The target was the oxygen regulatory protein NreC from Ignavibacteriota.

Target sequence: MKTQTIKILVADDHTLFRQGIIKLLEEHKEYEVIAEAENGKDLIEKYFNHCPDIILTDIAMPELTGIQAVEEILKRDRNSKALFLSMYDTEEYVYQVLKSGGMGLVNKNILDEELIYAISKICNGEKYFGKNWTEANLSLLFQNFEEKFSEETKHSIDLNFREEQILQMIIDGYTSKEIADKMFLSKKTIDYYRSNLLRKFDIKTQIELVKCGIWYFSKRDSEGV

Starting minibinder sequence: SIKEIVAEVLDEFKRQGDRELRRDIYQEVSRFERKLKAEGFSKEETVRRLEVKIRELLAKYRQ

Predicted complex (target, then binder):
């Protein structure tokens, strides 16, 4: 009898969570974690070196986001399957995953049977975004966001070159001190840019800034095609 | 040893069944790991300090 495991690549820059996923998956003999990645660039490299059946990736990782990495992988391998993991599962994140070509999103607070179920669904070619998401309401969500983006194109947030560089590094997980060192600026100058970014996006937290940054670059990149 | 700590954390999550507790632990450990990386600790030293932090959190929540 043929016993073939499902080969999994796990990408997350947080040690406890990544090892927790691996431990959970090891309890299931049908799954094998064949590679780990700690950033988006490493994720792309490991994907093509190891040829996994499914990617489990965090959205917010350094070097490239998980969304950016999956988009790059899908350009080169349209059969790739990605399940995203995030502390946040708002409609905006669901939309970004759908737009990327990702097949699912599971909340990182749920290291249990739901993750295993999601992997099974996606390996069978189905999408999974949680029990409250059907094909119909995912399609409606996607359509509503596409209409909203069309209207917001007239009032696009305008970031200068330096602001975009800093925002990209924030998404990549760099601290203000690390950004300052890389750009040859003071930490106070970087904190000033962070405050200005919050104001331009009309948000109040750094967590929201990562969300908005992922959205900003995803929109800009798709419009540049 | 990191695998042993992960097993302890997962066992605690199973016993508690509390999604908010799980989220709080993941967030606190993630913030701590980010702080260690920003302070320039090596990967090995970061893991060692994470082990200590995780044990402190588990002891706190087992009360």
């Amino acid at each position: 009898m043929k016993t073939q495991t499902i080969k999994i690549l796990v990408a997350d820059d947080h040690t406890l969570f990544r090892q927790g996923i691996i431990k959970l998956l090891e309890e299931h003999k049908e799954y094998e974690v064949i590679a780990e990645a700690e950033n988006g660039k490493d994720l792309i490299e490991k994907y093509f070196n190891h040829c996994p059946d499914i990617i489990l990736t965090d959205i917010a990782m350094p070097e490239l986001t998980g969304i950016q990495a999956v988009e790059e992988i899908l350009k080169r391998d349209r059969n790739s399957k990605a399940l995203f993991l995030s502390m946040y599962d708002t409609e905006e994140y669901v939309y970004q995953v759908l737009k990327s070509g990702g097949m699912g999103l599971v909340n990182k607070n749920i290291l249990d049977e739901e993750l295993i179920y999601a992997i099974s669904k996606i390996c069978n070619g189905e999408k999974y975004f949680g029990k409250n998401w059907t094909e119909a309401n995912l399609s409606l969500l996607f359509q509503n966001f596409e209409e909203k983006f069309s209207e917001e194109t007239k009032h696009s947030i305008d970031l200068n070159f330096r602001e975009e560089q800093i925002l990209q590094m924030i998404i990549d997980g760099y601290t203000s001190k690390e950004i300052a060192d890389k750009m040859f600026l003071s930490k106070k100058t970087i904190d000033y840019y962070r405050s200005n970014l919050l104001r331009k996006f009309d948000i109040k937290t750094q967590i929201e800034l990562v969300k908005c940054g992922i959205w900003y670059f995803s929109k800009r990149d798709s419009e540049g095609v | 040893s990191i695998k042993e700590i992960v097993a302890e954390v997962l066992d605690e999550f199973k016993r508690q069944g509390d999604r908010e507790l799980r989220r709080d632990i993941y967030q606190e450990v993630s913030r701590f790991e980010r702080k260690l990386k920003a302070e320039g600790f090596s990967k090995e030293e970061t893991v060692r300090r994470l082990e200590v932090k995780i044990r402190e959190l588990l002891a706190k929540y087992r009360q």

All structures and outcomes described here were predicted by computation, and none was measured in an experiment.

The first mutant combined R19K and A38K in the binder's second helix. Arg19 had rested against target Ile110, while Ala38 had no consistent contact with the target. The pair was expected to leave affinity about the same, so the starting design remained the template for further substitutions. Neither lysine found a stable partner, which suggested that the Ile110 contact contributed little.

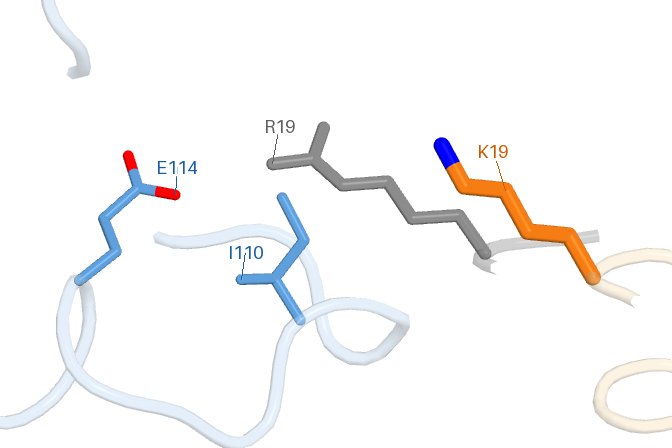
R19K with target Ile110 and Glu114, showing the old side chain in gray, the new one in orange and target residues in blue. Only one of the repeated predictions is pictured each time, with dashes for its possible hydrogen bonds; a bond that most other predictions lack is treated as absent in the text.

R23M replaced a helix 2 arginine that lay against target Met87 and Asn109. No real change in affinity was predicted, and the template was kept. Methionine retained both contacts and reached target Lys108, so a charge seemed unnecessary here. Elsewhere, binder Arg19 gained a salt bridge to target Asp112, while binder Glu33 lost its packing against target His14.

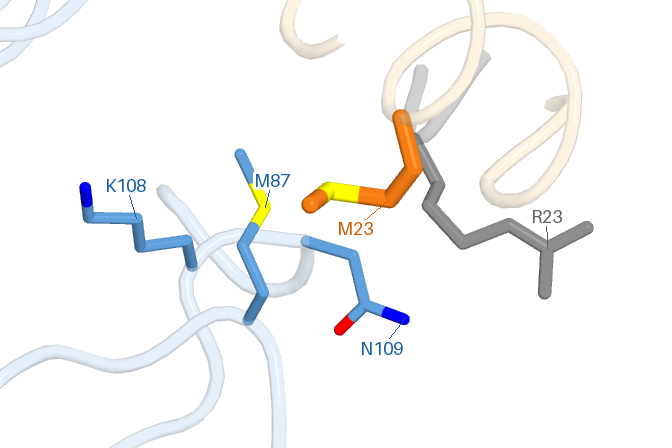
R23M beside target Met87, Lys108 and Asn109.

E33P altered a helix 2 glutamate that touched target His14 and Thr15 and hydrogen-bonded to both the side chain and backbone of Thr15. This was expected to reduce affinity greatly and was dropped. The mutant could not be placed reliably on the target. Proline cannot reproduce those hydrogen bonds and tends to disrupt helices, and either effect could have been responsible.

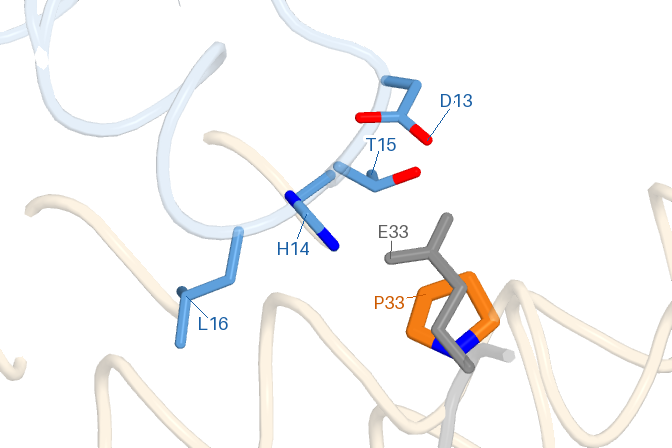
E33P overlaid on the earlier pose, with target Asp13, His14, Thr15 and Leu16.

R34D reversed the charge of the next residue along, an arginine that only grazed target His14. Predicted affinity rose sharply, and this mutant became the template. Asp34 formed a hydrogen bond to His14, which probably outweighed both its closeness to the negative charge of target Asp13 and a lost contact between binder Val6 and target Lys23.

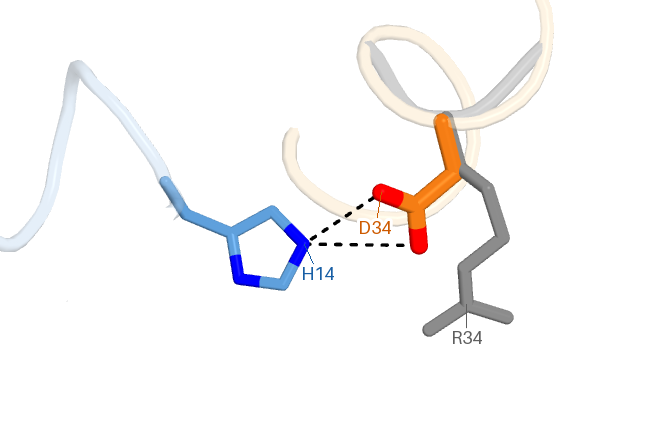
R34D beside target His14, with the earlier binder overlaid on the mutant's pose.

R22H and E33T were made together in helix 2. Arg22 had brushed target Asn109, Ile110 and Asp112, and Glu33 still lay against target His14 and bonded to Thr15. A large reduction in affinity was expected, and neither substitution was kept. No dependable binding pose emerged. Threonine was probably too short to replace the glutamate's hydrogen bonds, although R22H may also have contributed.

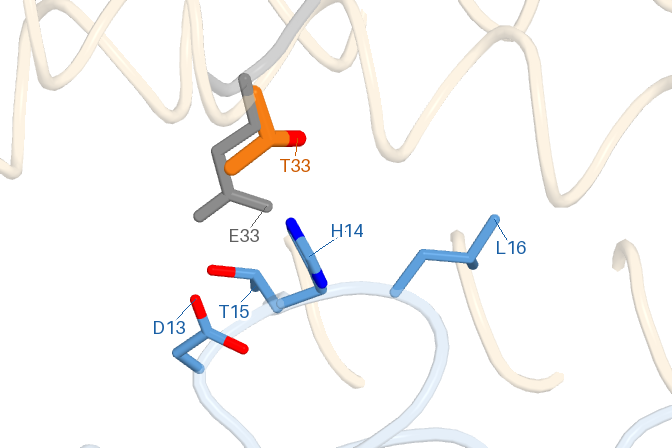
E33T overlaid on the earlier pose, near target Asp13, His14, Thr15 and Leu16.

In helix 1, I2F replaced an isoleucine that touched target Thr15. The substitution was expected to enhance affinity and joined R34D in the template. Phe2 kept that contact and extended to target Leu16 and Gln19, suggesting that the broader ring buried more of this surface.

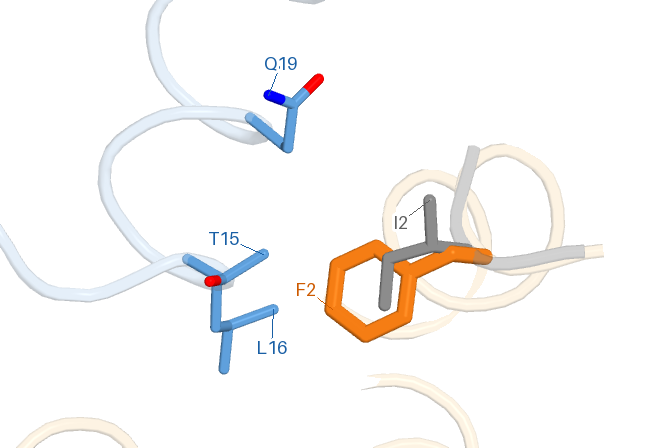
I2F with target Thr15, Leu16 and Gln19.

A7S added a hydroxyl to a helix 1 alanine that sat against target Lys23. Modelled affinity hardly moved, so Ala7 stayed. Serine made only glancing contact with Lys23, and binder Glu33 lost its packing against target Thr15 while keeping its hydrogen bonds. Neither packing contact appeared critical.

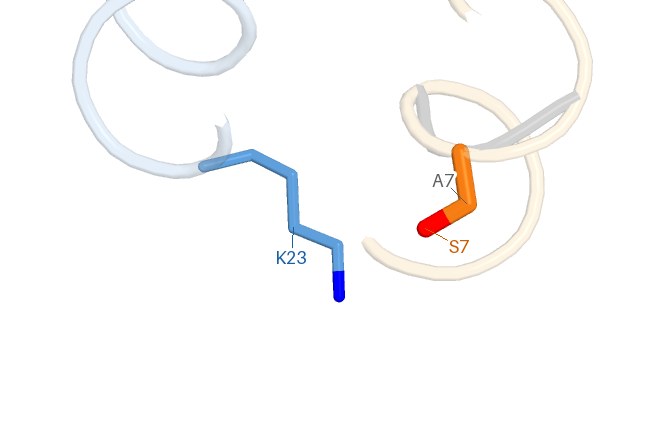
A7S near target Lys23, with the earlier binder overlaid on the mutant's pose.

The next mutant paired S30F with K35R in helix 2. Ser30 had touched target His14, whereas Lys35 had no lasting partner on the target. Together they were expected to enhance affinity, and both entered the template. Phe30 lay against target His14, Phe17, Met87 and Lys108, while Arg35 stayed out of the interface. Binder Arg19 gained a hydrogen bond to target Asn109 and contact with Leu111, binder Tyr26 reached target Met87, and binder Glu33 lost its packing on target Thr15. The ring filling a partly hydrophobic patch was the likelier cause, though this mutant did not separate the substitutions.

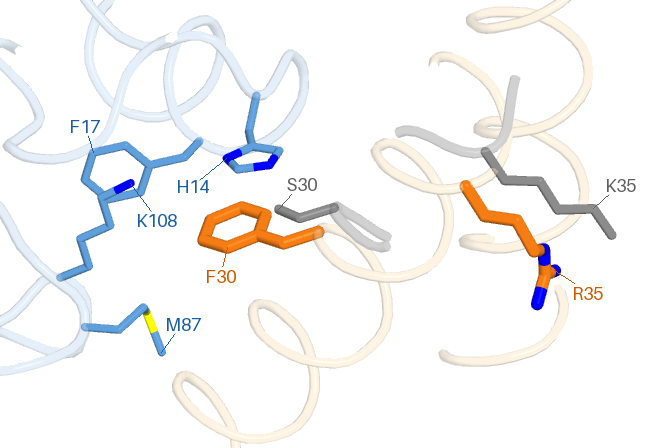
S30F and K35R, with target His14, Phe17, Met87 and Lys108.

L10H in helix 1 was combined with Q27V in helix 2. Leu10 had contacted target Gly20 and Lys23, and Gln27 had contacted target Met87. Affinity was predicted to stay roughly level, and the template was unchanged. His10 met target Lys23, Leu24 and Glu27, hydrogen-bonding to the glutamate, while Val27 scarcely reached Met87. Both changes may have been neutral, or a gain may have offset a loss.

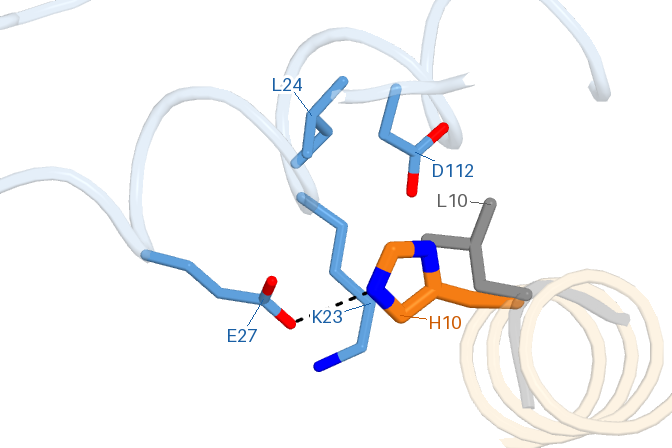
L10H with target Lys23, Leu24, Glu27 and Asp112, the earlier binder overlaid on the mutant's pose.

F2L and L10K both fell in helix 1, where Phe2 covered target Thr15, Leu16 and Gln19, and Leu10 met target Gly20 and Lys23. The pair was expected to reduce affinity severely and was set aside. Its position on the target was too uncertain to assign contacts. Losing the ring and placing a positive charge near target Lys23 were both plausible causes.

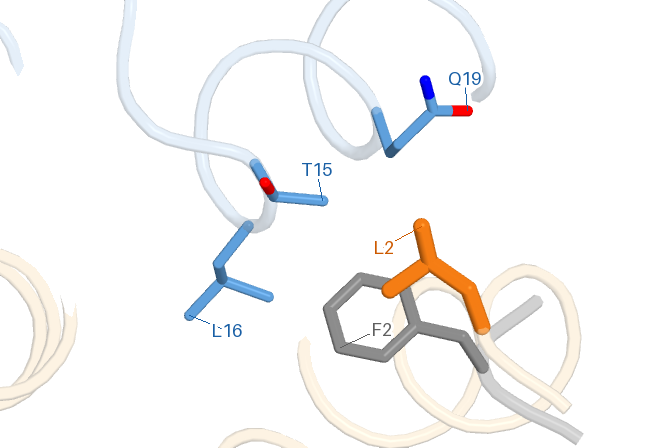
F2L overlaid on the earlier pose, with target Thr15, Leu16 and Gln19.

L50S changed a helix 3 leucine that only skimmed target Thr15. Predicted affinity fell steeply, so Leu50 was retained. No reliable complex was obtained, and so marginal a contact did not explain the loss. The leucine may instead have supported the binder's hydrophobic core, where a small polar serine would fit poorly.

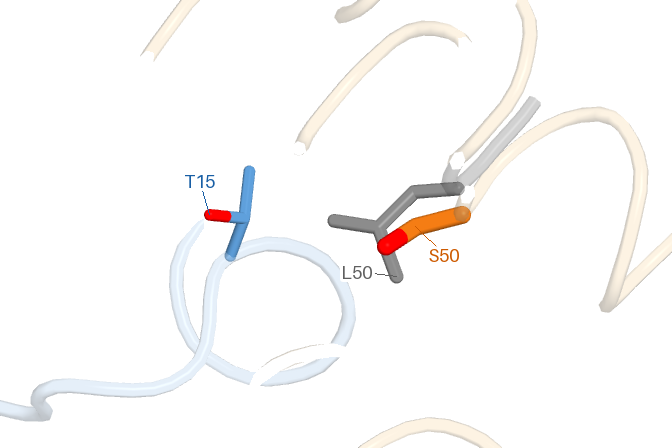
L50S overlaid on the earlier pose, near target Thr15.

G17K replaced a glycine in the loop between helices 1 and 2 that had no regular contact with the target. Little difference in affinity was expected, and the substitution was not carried forward. The lysine just reached target Leu111, probably too lightly to matter.

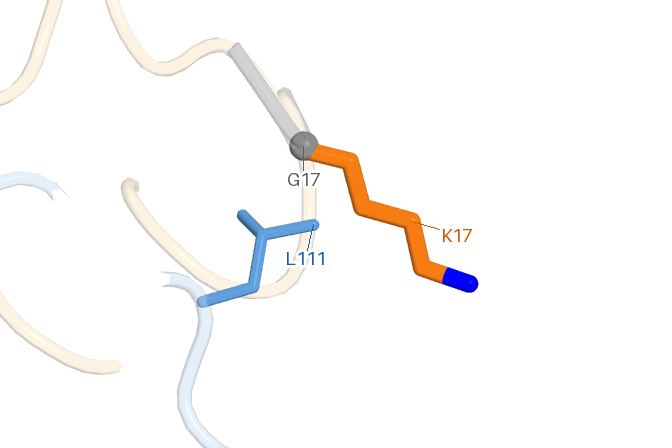
G17K near target Leu111, with the earlier binder overlaid on the mutant's pose.

E33K reversed the charge of the helix 2 glutamate that touched target His14 and hydrogen-bonded to Thr15. It was expected to reduce affinity markedly, and Glu33 stayed. The mutant had no convincing bound arrangement. Lysine's side chain cannot accept a hydrogen bond from a backbone amide, and the proline, threonine and lysine mutants were all consistent with a need for glutamate's carboxylate at Thr15.

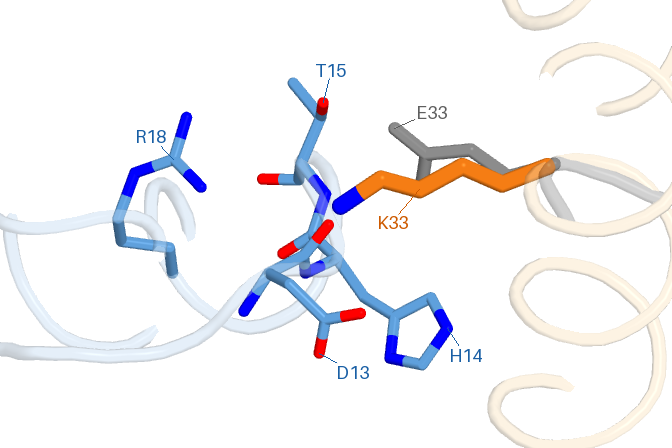
E33K overlaid on the earlier pose, with target Asp13, His14, Thr15 and Arg18.

K14I in helix 1 was paired with Y26L in helix 2. Lys14 had formed a salt bridge with target Glu27, and Tyr26 had lain across target Leu16, Phe17 and Met87. Much lower affinity was predicted, so the template stood. Ile14 only brushed target Leu111, and Leu26 touched target Met87 and Asn109. Binder Arg19 traded target Asn109 and Leu111 for Ile110, while binder Arg22 gained a hydrogen bond to the Asn109 backbone. Loss of the salt bridge, of the aromatic cover over Leu16 and Phe17, or of both could have explained the result.

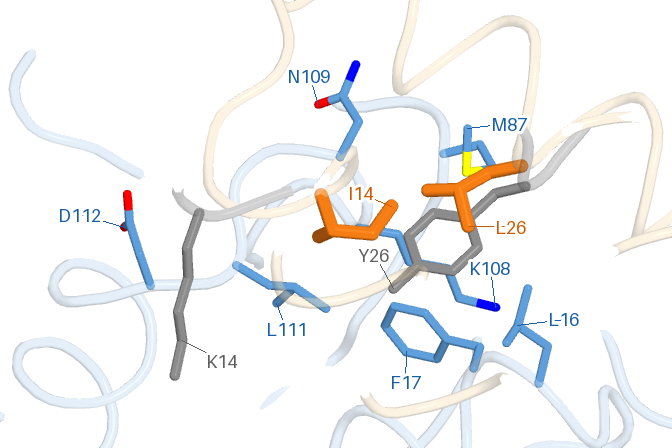
Y26L and K14I among target Leu16, Phe17, Met87, Asn109 and Leu111.

R23F and Y26I were combined in helix 2. Arg23 had only lightly touched target Met87 and Asn109, while Tyr26 spanned target Leu16, Phe17 and Met87. This pair was expected to reduce affinity greatly and was not adopted. Both new side chains contacted only Met87. Helix 1 contacts also shifted, with binder Leu10 leaving target Gly20 and reaching Leu111, and binder Arg19 lost a hydrogen bond to target Asn109. Both mutants lacking Tyr26 lost its contacts with Leu16 and Phe17, which implicated the ring, although neither isolated it.

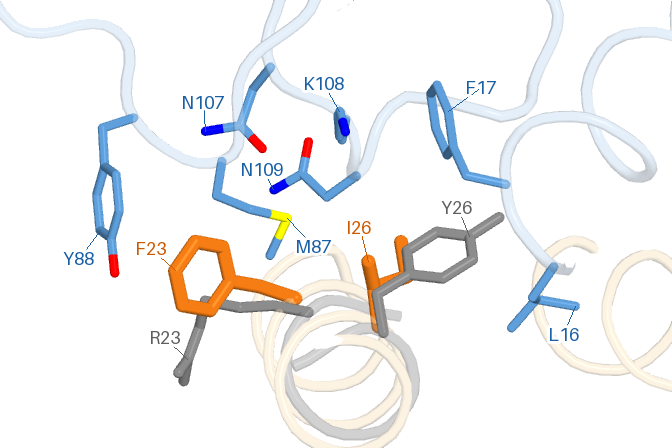
Y26I and R23F among target Leu16, Phe17, Met87, Tyr88 and Asn109.

F30M replaced the helix 2 ring that contacted target His14, Phe17, Met87 and Lys108. A reduction in affinity was expected, and Phe30 was kept. Methionine held His14 and Met87 but missed Phe17 and Lys108, and binder Arg19 lost contacts with target Asn109 and Leu111. A flexible chain apparently filled this patch less well, supporting a role for the ring in the earlier S30F and K35R pair.

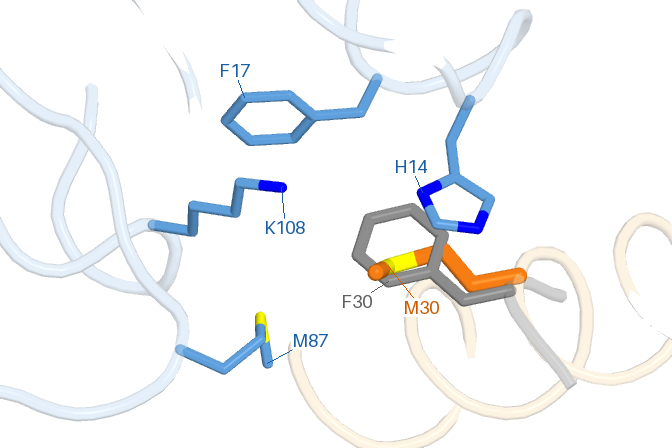
F30M with target His14, Phe17, Met87 and Lys108.

The best design carried I2F, S30F, R34D and K35R. Its interface was modelled with confidence, and its predicted affinity was far higher than that of the starting design.

Best design sequence: SFKEIVAEVLDEFKRQGDRELRRDIYQEVFRFEDRLKAEGFSKEETVRRLEVKIRELLAKYRQ

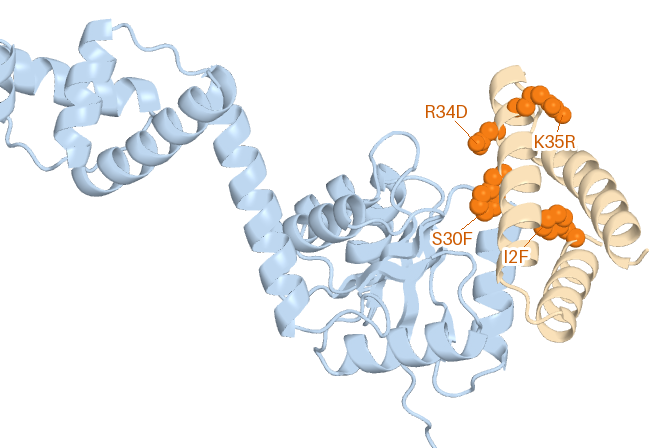
The whole final complex, with the target in pale blue, the binder in pale orange and side chains that differ from the start as orange spheres.

Overall, the predictions favored a binder whose second helix combined hydrogen-bond acceptors with aromatic rings. Glu33 bonded to target Thr15 and Asp34 to target His14, while Phe30 and, on less direct evidence, Tyr26 suited the hydrophobic surface around target Leu16, Phe17 and Met87. In helix 1, they favored phenylalanine at position 2, against target Thr15, Leu16 and Gln19. Binder position 10 accepted leucine or, alongside Q27V, histidine, and the salt bridge from binder Lys14 to target Glu27 may be worth preserving. Binder positions 7, 17, 19, 23 and 38 each tolerated a substitution without clear benefit. The predictions argued against replacing Glu33, making Leu50 small and polar, or exchanging the rings at positions 26 and 30 for aliphatic chains. Lysine at position 10 was also suspect, though it was tried only together with F2L.